Reading swaps in a minibinder for a bacterial YCII-related protein

The target, a YCII-related domain-containing protein: MKFLCLAYGDEAGWNGLSDSEKKETLAQDKVIEERGNLMSAVQPTVTAVRNWDQKLHVTEGIEETHDLPLAGFSIIEAANVEEVIALVANTPCARANGVIEIRQLWNTSS

The starting binder, 91 residues long: NPSRRTLEVLNFQVVEFDEDGDIKRNVNVALMTIKNDDGTYTAVITIDDYRADEGMEITRFDFDGLTEEGLDEIREAVEELREELEEEAAQ

Backbone model:
């Protein structure tokens, strides 16, 4: 199974971690990445596109849909959600006053 | 307000770095517990053991129908595992 993990967090949360906590959480990110999982940080600027009823509307700006900005994402392959929880629990946003949202991808027919 | 269920979770990470500051080993352990409708507990332990030259090994233990005493025994075993891993990392 594949899971989309959305990491929300800000600079204040990151700066609240001790130096050892920063090192530990970055190590967890590296381990997830070395499993072959896709992982990246993202910039806060958003381009939003809506085309309801063929009426195109494009907006640009900083993300406003969450209390914290989206800071990054990963695509994790695991047998179940409990494995994903264990993998992301010690990542930066999970530890740094942020949150990780885990969403299972729809399976495609194989 | 929509209701949310919060799982009780005990988790820890033990990381070892080599002399160059690269990851030698990284262990994540999570104990997740849920109280069932019948008053028993379900517990799941996940152990993610990453070793730089071997990759990751994931181990899962499932326990169902636990009494509160049985759950306490599992919590103690997980804490003993933490102590062992921390001692190994300090060597």
């Amino acid at each position: 199974m594949k899971f989309l993990c959305l990491a929300y967090g800000d600079e204040a949360g990151w700066n609240g971690l001790s130096d050892s906590e920063k090192k530990e959480t970055l190590a967890q990110d590296k381990v997830i990445e070395e499993r072959g999982n896709l992982m990246s940080a993202v910039q806060p600027t958003v381009t939003a596109v809506r085309n309801w009823d063929q009426k195109l509307h494009v907006t640009e700006g900083i993300e406003e849909t969450h209390d914290l900005p989206l800071a990054g994402f990963s695509i994790i392959e695991a047998a179940n959600v409990e494995e994903v929880i264990a993998l992301v629990a010690n990542t930066p946003c999970a530890r740094a006053n942020g949150v990780i949202e885990i969403r299972q991808l729809w399976n495609t027919s194989s | 307000n929509p209701s949310r269920r919060t799982l009780e979770v005990l988790n820890f990470q033990v990381v070892e770095f080599d002399e160059d500051g690269d990851i030698k080993r990284n262990v994540n352990v999570a104990l997740m517990t849920i109280k069932n409708d019948d008053g028993t507990y379900t517990a799941v332990i996940t152990i993610d053991d990453y070793r730089a030259d071997e990759g990751m090994e994931i181990t899962r233990f499932d326990f169902d129908g636990l009494t509160e005493e049985g759950l306490d025994e599992i919590r103690e075993a997980v804490e003993e595992l933490r102590e062992e891993l921390e001692e190994e990392a300090a060597q």

The site is mostly helical, spanning target residues K23 to R35 and E82 to R95, with N80 and N90 in loops. The binder faces it with four strands and a loop. All structures and binding outcomes here come from computation, not measurement. Every swap is in the binder, and each trial is compared with the parent sequence, the best design up to that point.

Trial 1. Q: Consider F17Y with D48Y. Do they raise, lower or preserve predicted binding? A: They lower it greatly. In the parent sequence, F17 on strand 1 rests against target K23 and A27, while D48 on strand 3 only grazes target E83, A86 and L87. The variant has no reliable docked model, so contacts cannot show whether the added hydroxyl at 17 or the bulk at 48 matters more.

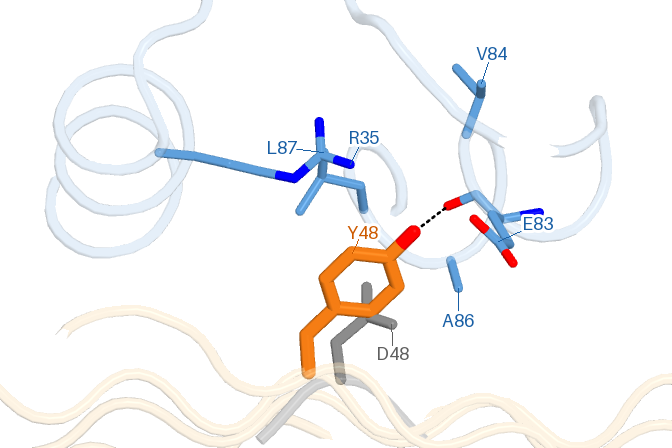
D48Y near target R35, E83, V84, A86 and L87, with the old side chain gray, the new one orange and target residues blue. The close-ups each come from a single predicted structure, whose polar contacts are dashed; the text goes by what most predictions agree on, which may be fewer bonds.

Trial 2. Q: What is the expected effect of M32A with M56R? A: They are expected to diminish binding. M32 on strand 2 lies against target E82 and I85, and M56 on strand 4 against target R35. The new complex is uncertain, but alanine could leave a gap, and arginine could put one positive charge beside another.

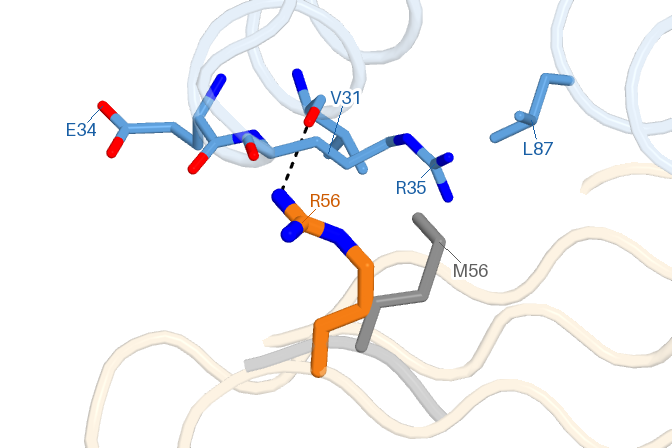
M56R with target V31, E34, R35 and L87.

Trial 3. Q: What do I23W and N26V do to predicted affinity? A: They lower it. In the loop, tryptophan keeps isoleucine's contacts with target A27 and K30. On strand 2, valine still meets target V31 but cannot make asparagine's hydrogen bond to target Q28. Binder Q13 picks up a bond to Q28 while losing its hold on target E24, and binder F17 leaves target A27. The cost may be spread across these shifts.

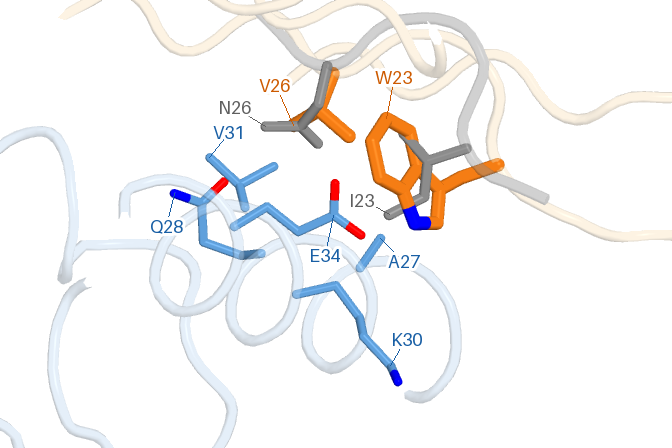
I23W and N26V with target A27, Q28, K30, V31 and E34.

Trial 4. Q: Do T46V and I58T push predicted affinity up or down? A: Up, by a large margin. On strand 3, T46 touches target A86, whereas V46 also reaches target E82 and E83. Trading a hydroxyl for a methyl plausibly suits A86 and the carbon stems of those glutamates. On strand 4, T58 gives up isoleucine's steady contact with E83, and binder N28 loses its hydrogen bond to target N90. Neither swap is tested alone, and both enter the parent sequence.

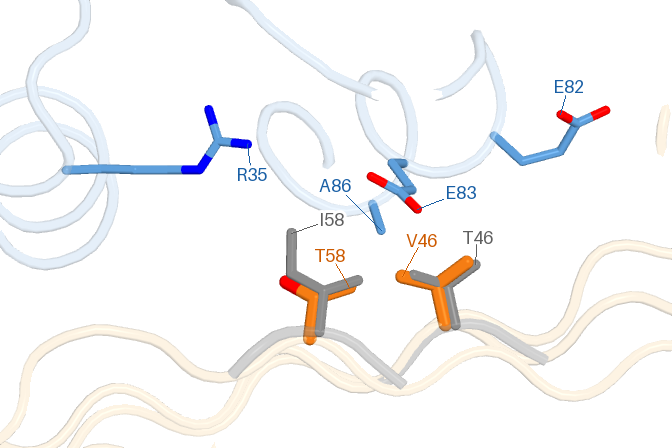
T46V and I58T with target R35, E82, E83 and A86.

Trial 5. Q: Is the variant with I23E and R60L predicted to be the better binder? A: No, it is predicted to be far worse, and its placement on the target is unclear. Glutamate puts a charge where I23 offers a nonpolar surface to target A27 and K30. Leucine on strand 4 can make neither R60's hydrogen bond to target N80 nor its salt bridge to target E82. Either change could be costly.

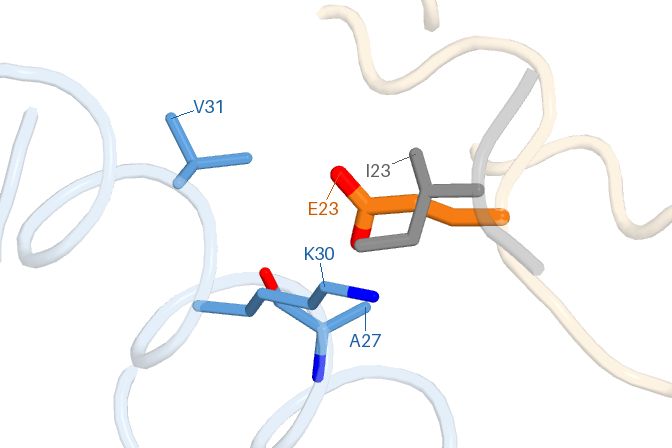
I23E with target A27, K30 and V31.

Trial 6. Q: Consider D22A with V46I. Do they raise, lower or preserve predicted binding? A: They roughly preserve it. Loop position 22 has no lasting target contact with either residue. I46 keeps target A86 but drops valine's contacts with target E82 and E83, so those contacts alone may not explain the gain in trial 4. The parent sequence stays.

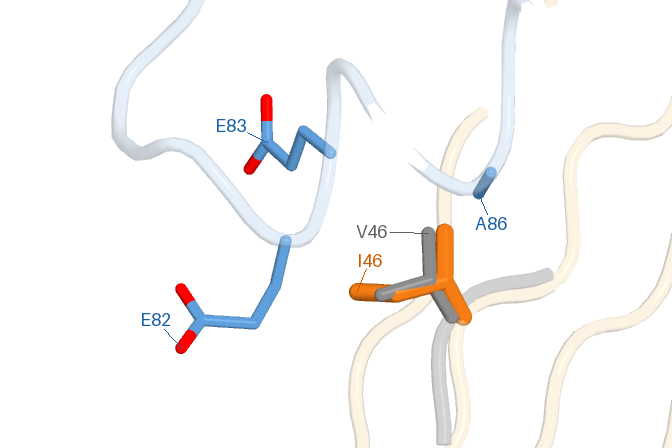
V46I with target E82, E83 and A86.

Trial 7. Q: What is the expected effect of V15R with V46Y? A: They are expected to diminish binding sharply. V15 on strand 1 sits against target E24, and V46 against target E82, E83 and A86. Both compact side chains become much larger, so crowding is a reasonable guess, though no trustworthy arrangement emerges to confirm it.

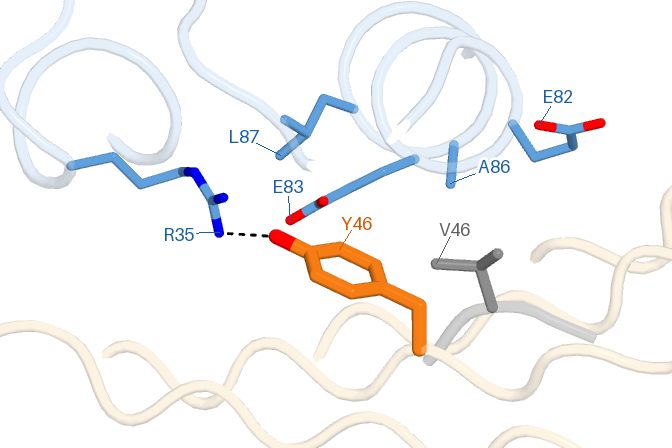
V46Y with target R35, E82, E83, A86 and L87.

Trial 8. Q: What do M32F and V44T do to predicted affinity? A: They raise it. F32 meets the same target residues as methionine, E82 and I85, and its broad, rigid ring may cover them better. On strand 3, T44 gives up valine's contact with E82 and offers a more water-friendly surface. The credit belongs to the pair, and both swaps are carried forward.

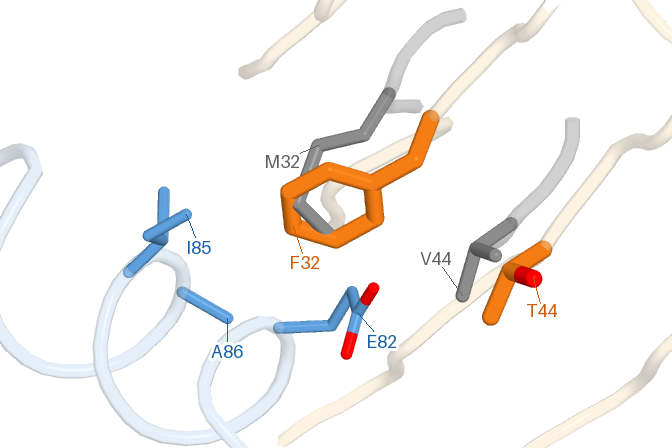
M32F and V44T with target E82, I85 and A86.

Trial 9. Q: Do N11D and I23W push predicted affinity up or down? A: Down, steeply. On strand 1, D11 retains asparagine's hydrogen bond to target N90 but adds a charge. W23 reaches target V31 as well as A27 and K30, and binder Q13 gains a bond to target Q28. However, binder M56 leaves V31 and binder F17 leaves A27. F17 also loses that contact in trial 3, hinting that tryptophan disturbs its neighbors.

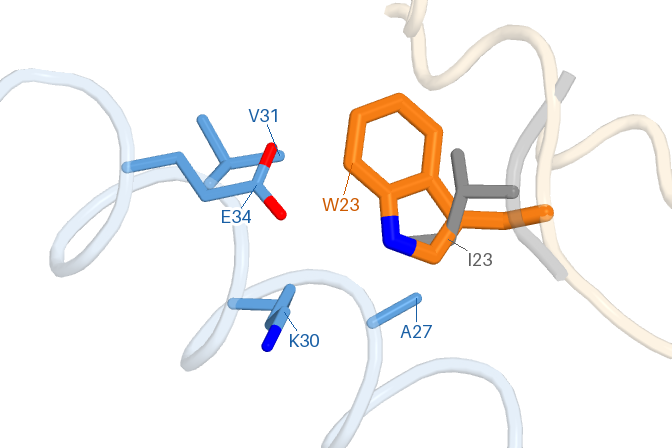
I23W with target A27, K30, V31 and E34.

Trial 10. Q: Is the variant with Q13M and Y50M predicted to be the better binder? A: No, it is predicted to be much worse. M13 on strand 1 still touches target E24 and N90 but lacks glutamine's hydrogen bond to the E24 backbone. M50 on strand 3 still touches target V31 but lacks tyrosine's bond to target E34. Shape alone seems insufficient at one or both positions.

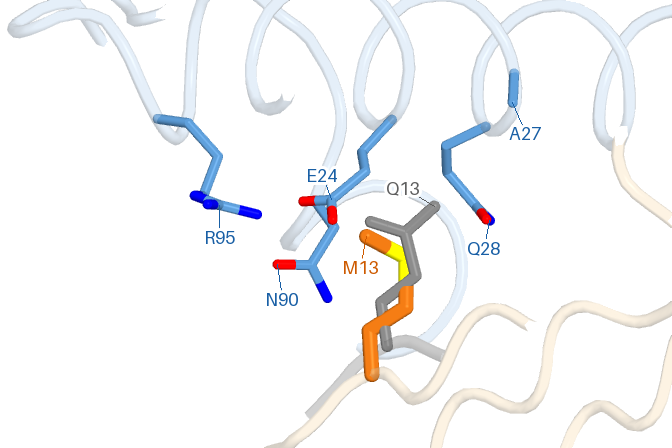
Q13M with target E24, A27, Q28, N90 and R95.

Trial 11. Q: Consider N26H with Y50P. Do they raise, lower or preserve predicted binding? A: They lower it greatly, leaving no dependable model of the complex. N26 and Y50 both contact target V31, and they hydrogen-bond to target Q28 and E34, respectively. Histidine changes the geometry at 26, while proline removes the hydroxyl at 50 and may disrupt the strand.

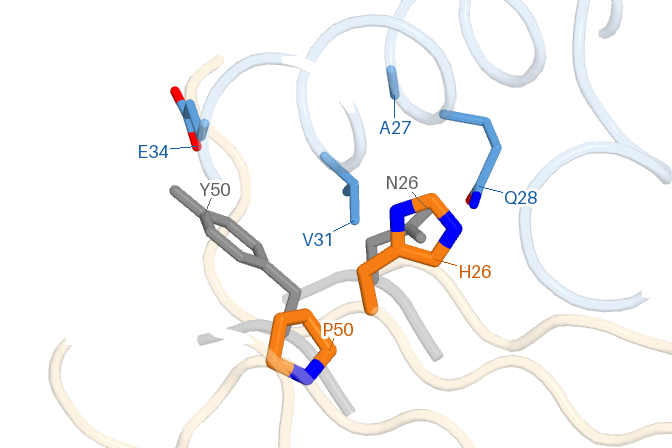
N26H and Y50P with target A27, Q28, V31 and E34.

Trial 12. Q: What is the expected effect of N26R with D49I? A: They are expected to diminish binding severely. D49 on strand 3 has no regular partner on the target, whereas N26 meets target Q28 and V31. Arginine may be too long for that spot, but the docking is unresolved and an effect of I49 on the fold remains possible.

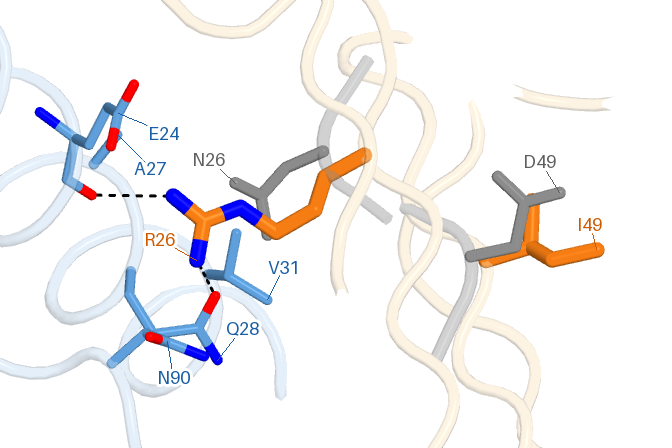
N26R and D49I with target E24, A27, Q28, V31 and N90.

Trial 13. Q: What do F12M and T58S do to predicted affinity? A: They lower it. Position 12 on strand 1 only brushes target N90, before and after. Serine at 58 loses threonine's faint touch on target E83, and binder M56 slips from target V31. These small changes do not readily explain the result.

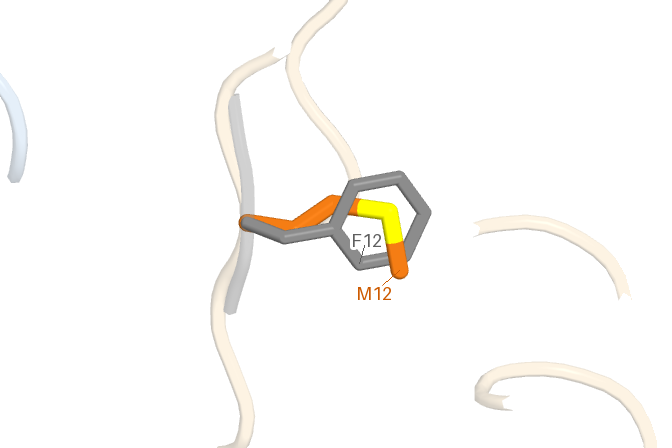
F12M, with no target residue close enough to be drawn.

Trial 14. Q: Do F17Y and F32A push predicted affinity up or down? A: Far down, with no convincing bound structure. Tyrosine adds a hydroxyl to the ring beside target K23 and A27, and alanine removes the ring covering target E82 and I85. These echo trials 1 and 2, casting suspicion on both swaps without isolating either.

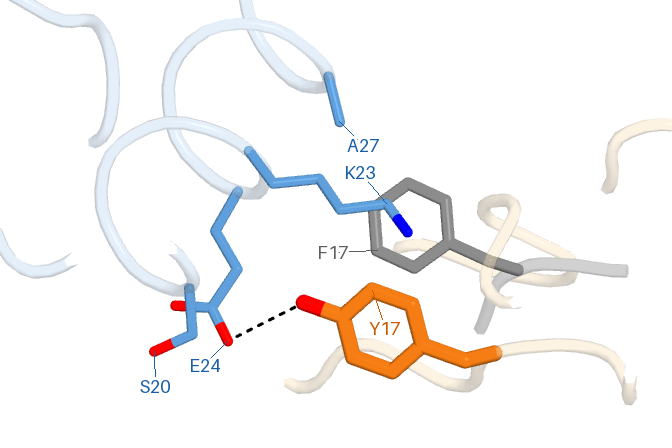
F17Y with target S20, K23, E24 and A27.

Trial 15. Q: Is the variant with N28L and V46L predicted to be the better binder? A: No, it is predicted to be far worse. L28 on strand 2 leans on target Q28 and N90 but forfeits asparagine's hydrogen bond to Q28. L46 keeps target E82 and E83 but leaves A86. Binder R60 also loses its links to target N80 and E82, and binder M56 leaves target V31. Leucine branches farther from the backbone than valine or isoleucine, which may unsettle the fit at 46.

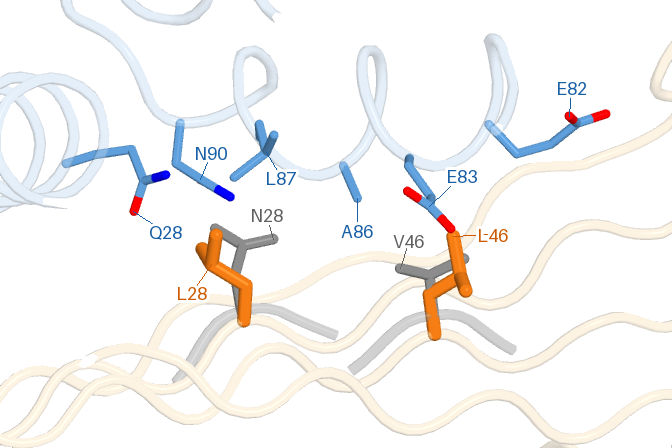
V46L and N28L with target Q28, E82, E83, A86, L87 and N90.

Trial 16. Q: Consider D48L with E68K. Do they raise, lower or preserve predicted binding? A: They raise it. Where D48 only skims target A86 and L87, leucine settles against both, plausibly suiting this nonpolar patch better than a charge or the bulkier tyrosine of trial 1. Position 68, in a binder helix, makes no steady target contact, though its charge reversal could still contribute. Binder Q13 gains a hydrogen bond to target Q28, and binder M56 loses target V31. Both swaps are kept.

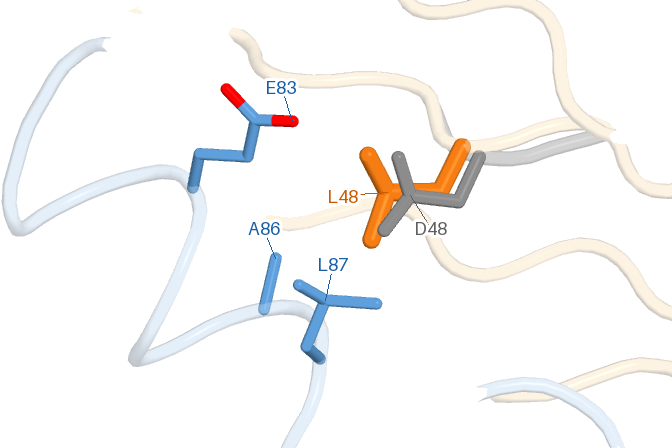
D48L with target E83, A86 and L87.

The best design overall combines M32F, V44T, T46V, D48L, I58T and E68K. Its interface is modelled with confidence, and it is predicted to bind far better than the starting binder.

Its sequence: NPSRRTLEVLNFQVVEFDEDGDIKRNVNVALFTIKNDDGTYTATIVILDYRADEGMETTRFDFDGLTKEGLDEIREAVEELREELEEEAAQ

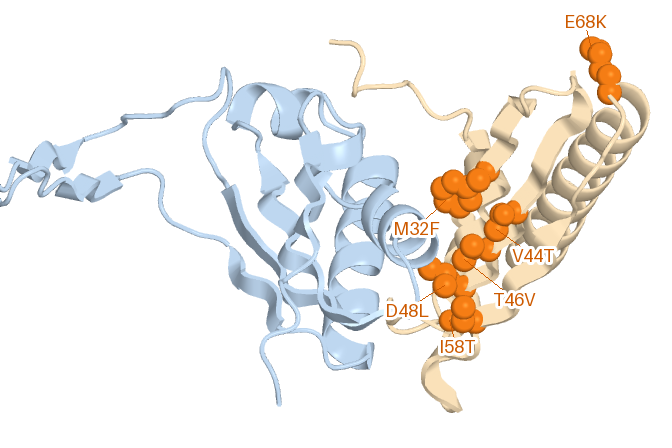
The final complex, with the target pale blue, the binder pale orange and side chains that differ from the start as orange spheres.

What does this target want? Since every trial pairs two swaps, preferences at single positions are inferences. Along target E82 to L87, the predictions favor fitted nonpolar side chains on the binder: phenylalanine at 32, valine or isoleucine at 46 and leucine at 48, alongside the small A30. On the other target helix, they favor keeping binder V15, F17, I23 and M56 against target E24, K23/A27, A27/K30 and R35, respectively.

They also favor keeping the binder's polar partners: N11 for target N90, Q13 for the target E24 backbone, N26 and N28 for target Q28, Y50 for target E34, and R60 for target N80 and E82. The predictions argue against trading those hydrogen bonds for nonpolar contact, shrinking position 32 to alanine, adding a hydroxyl at 17, placing tryptophan at 23, tyrosine at 46 or 48 or leucine at 46, and introducing charges at 11, 15, 23, 26 or 56.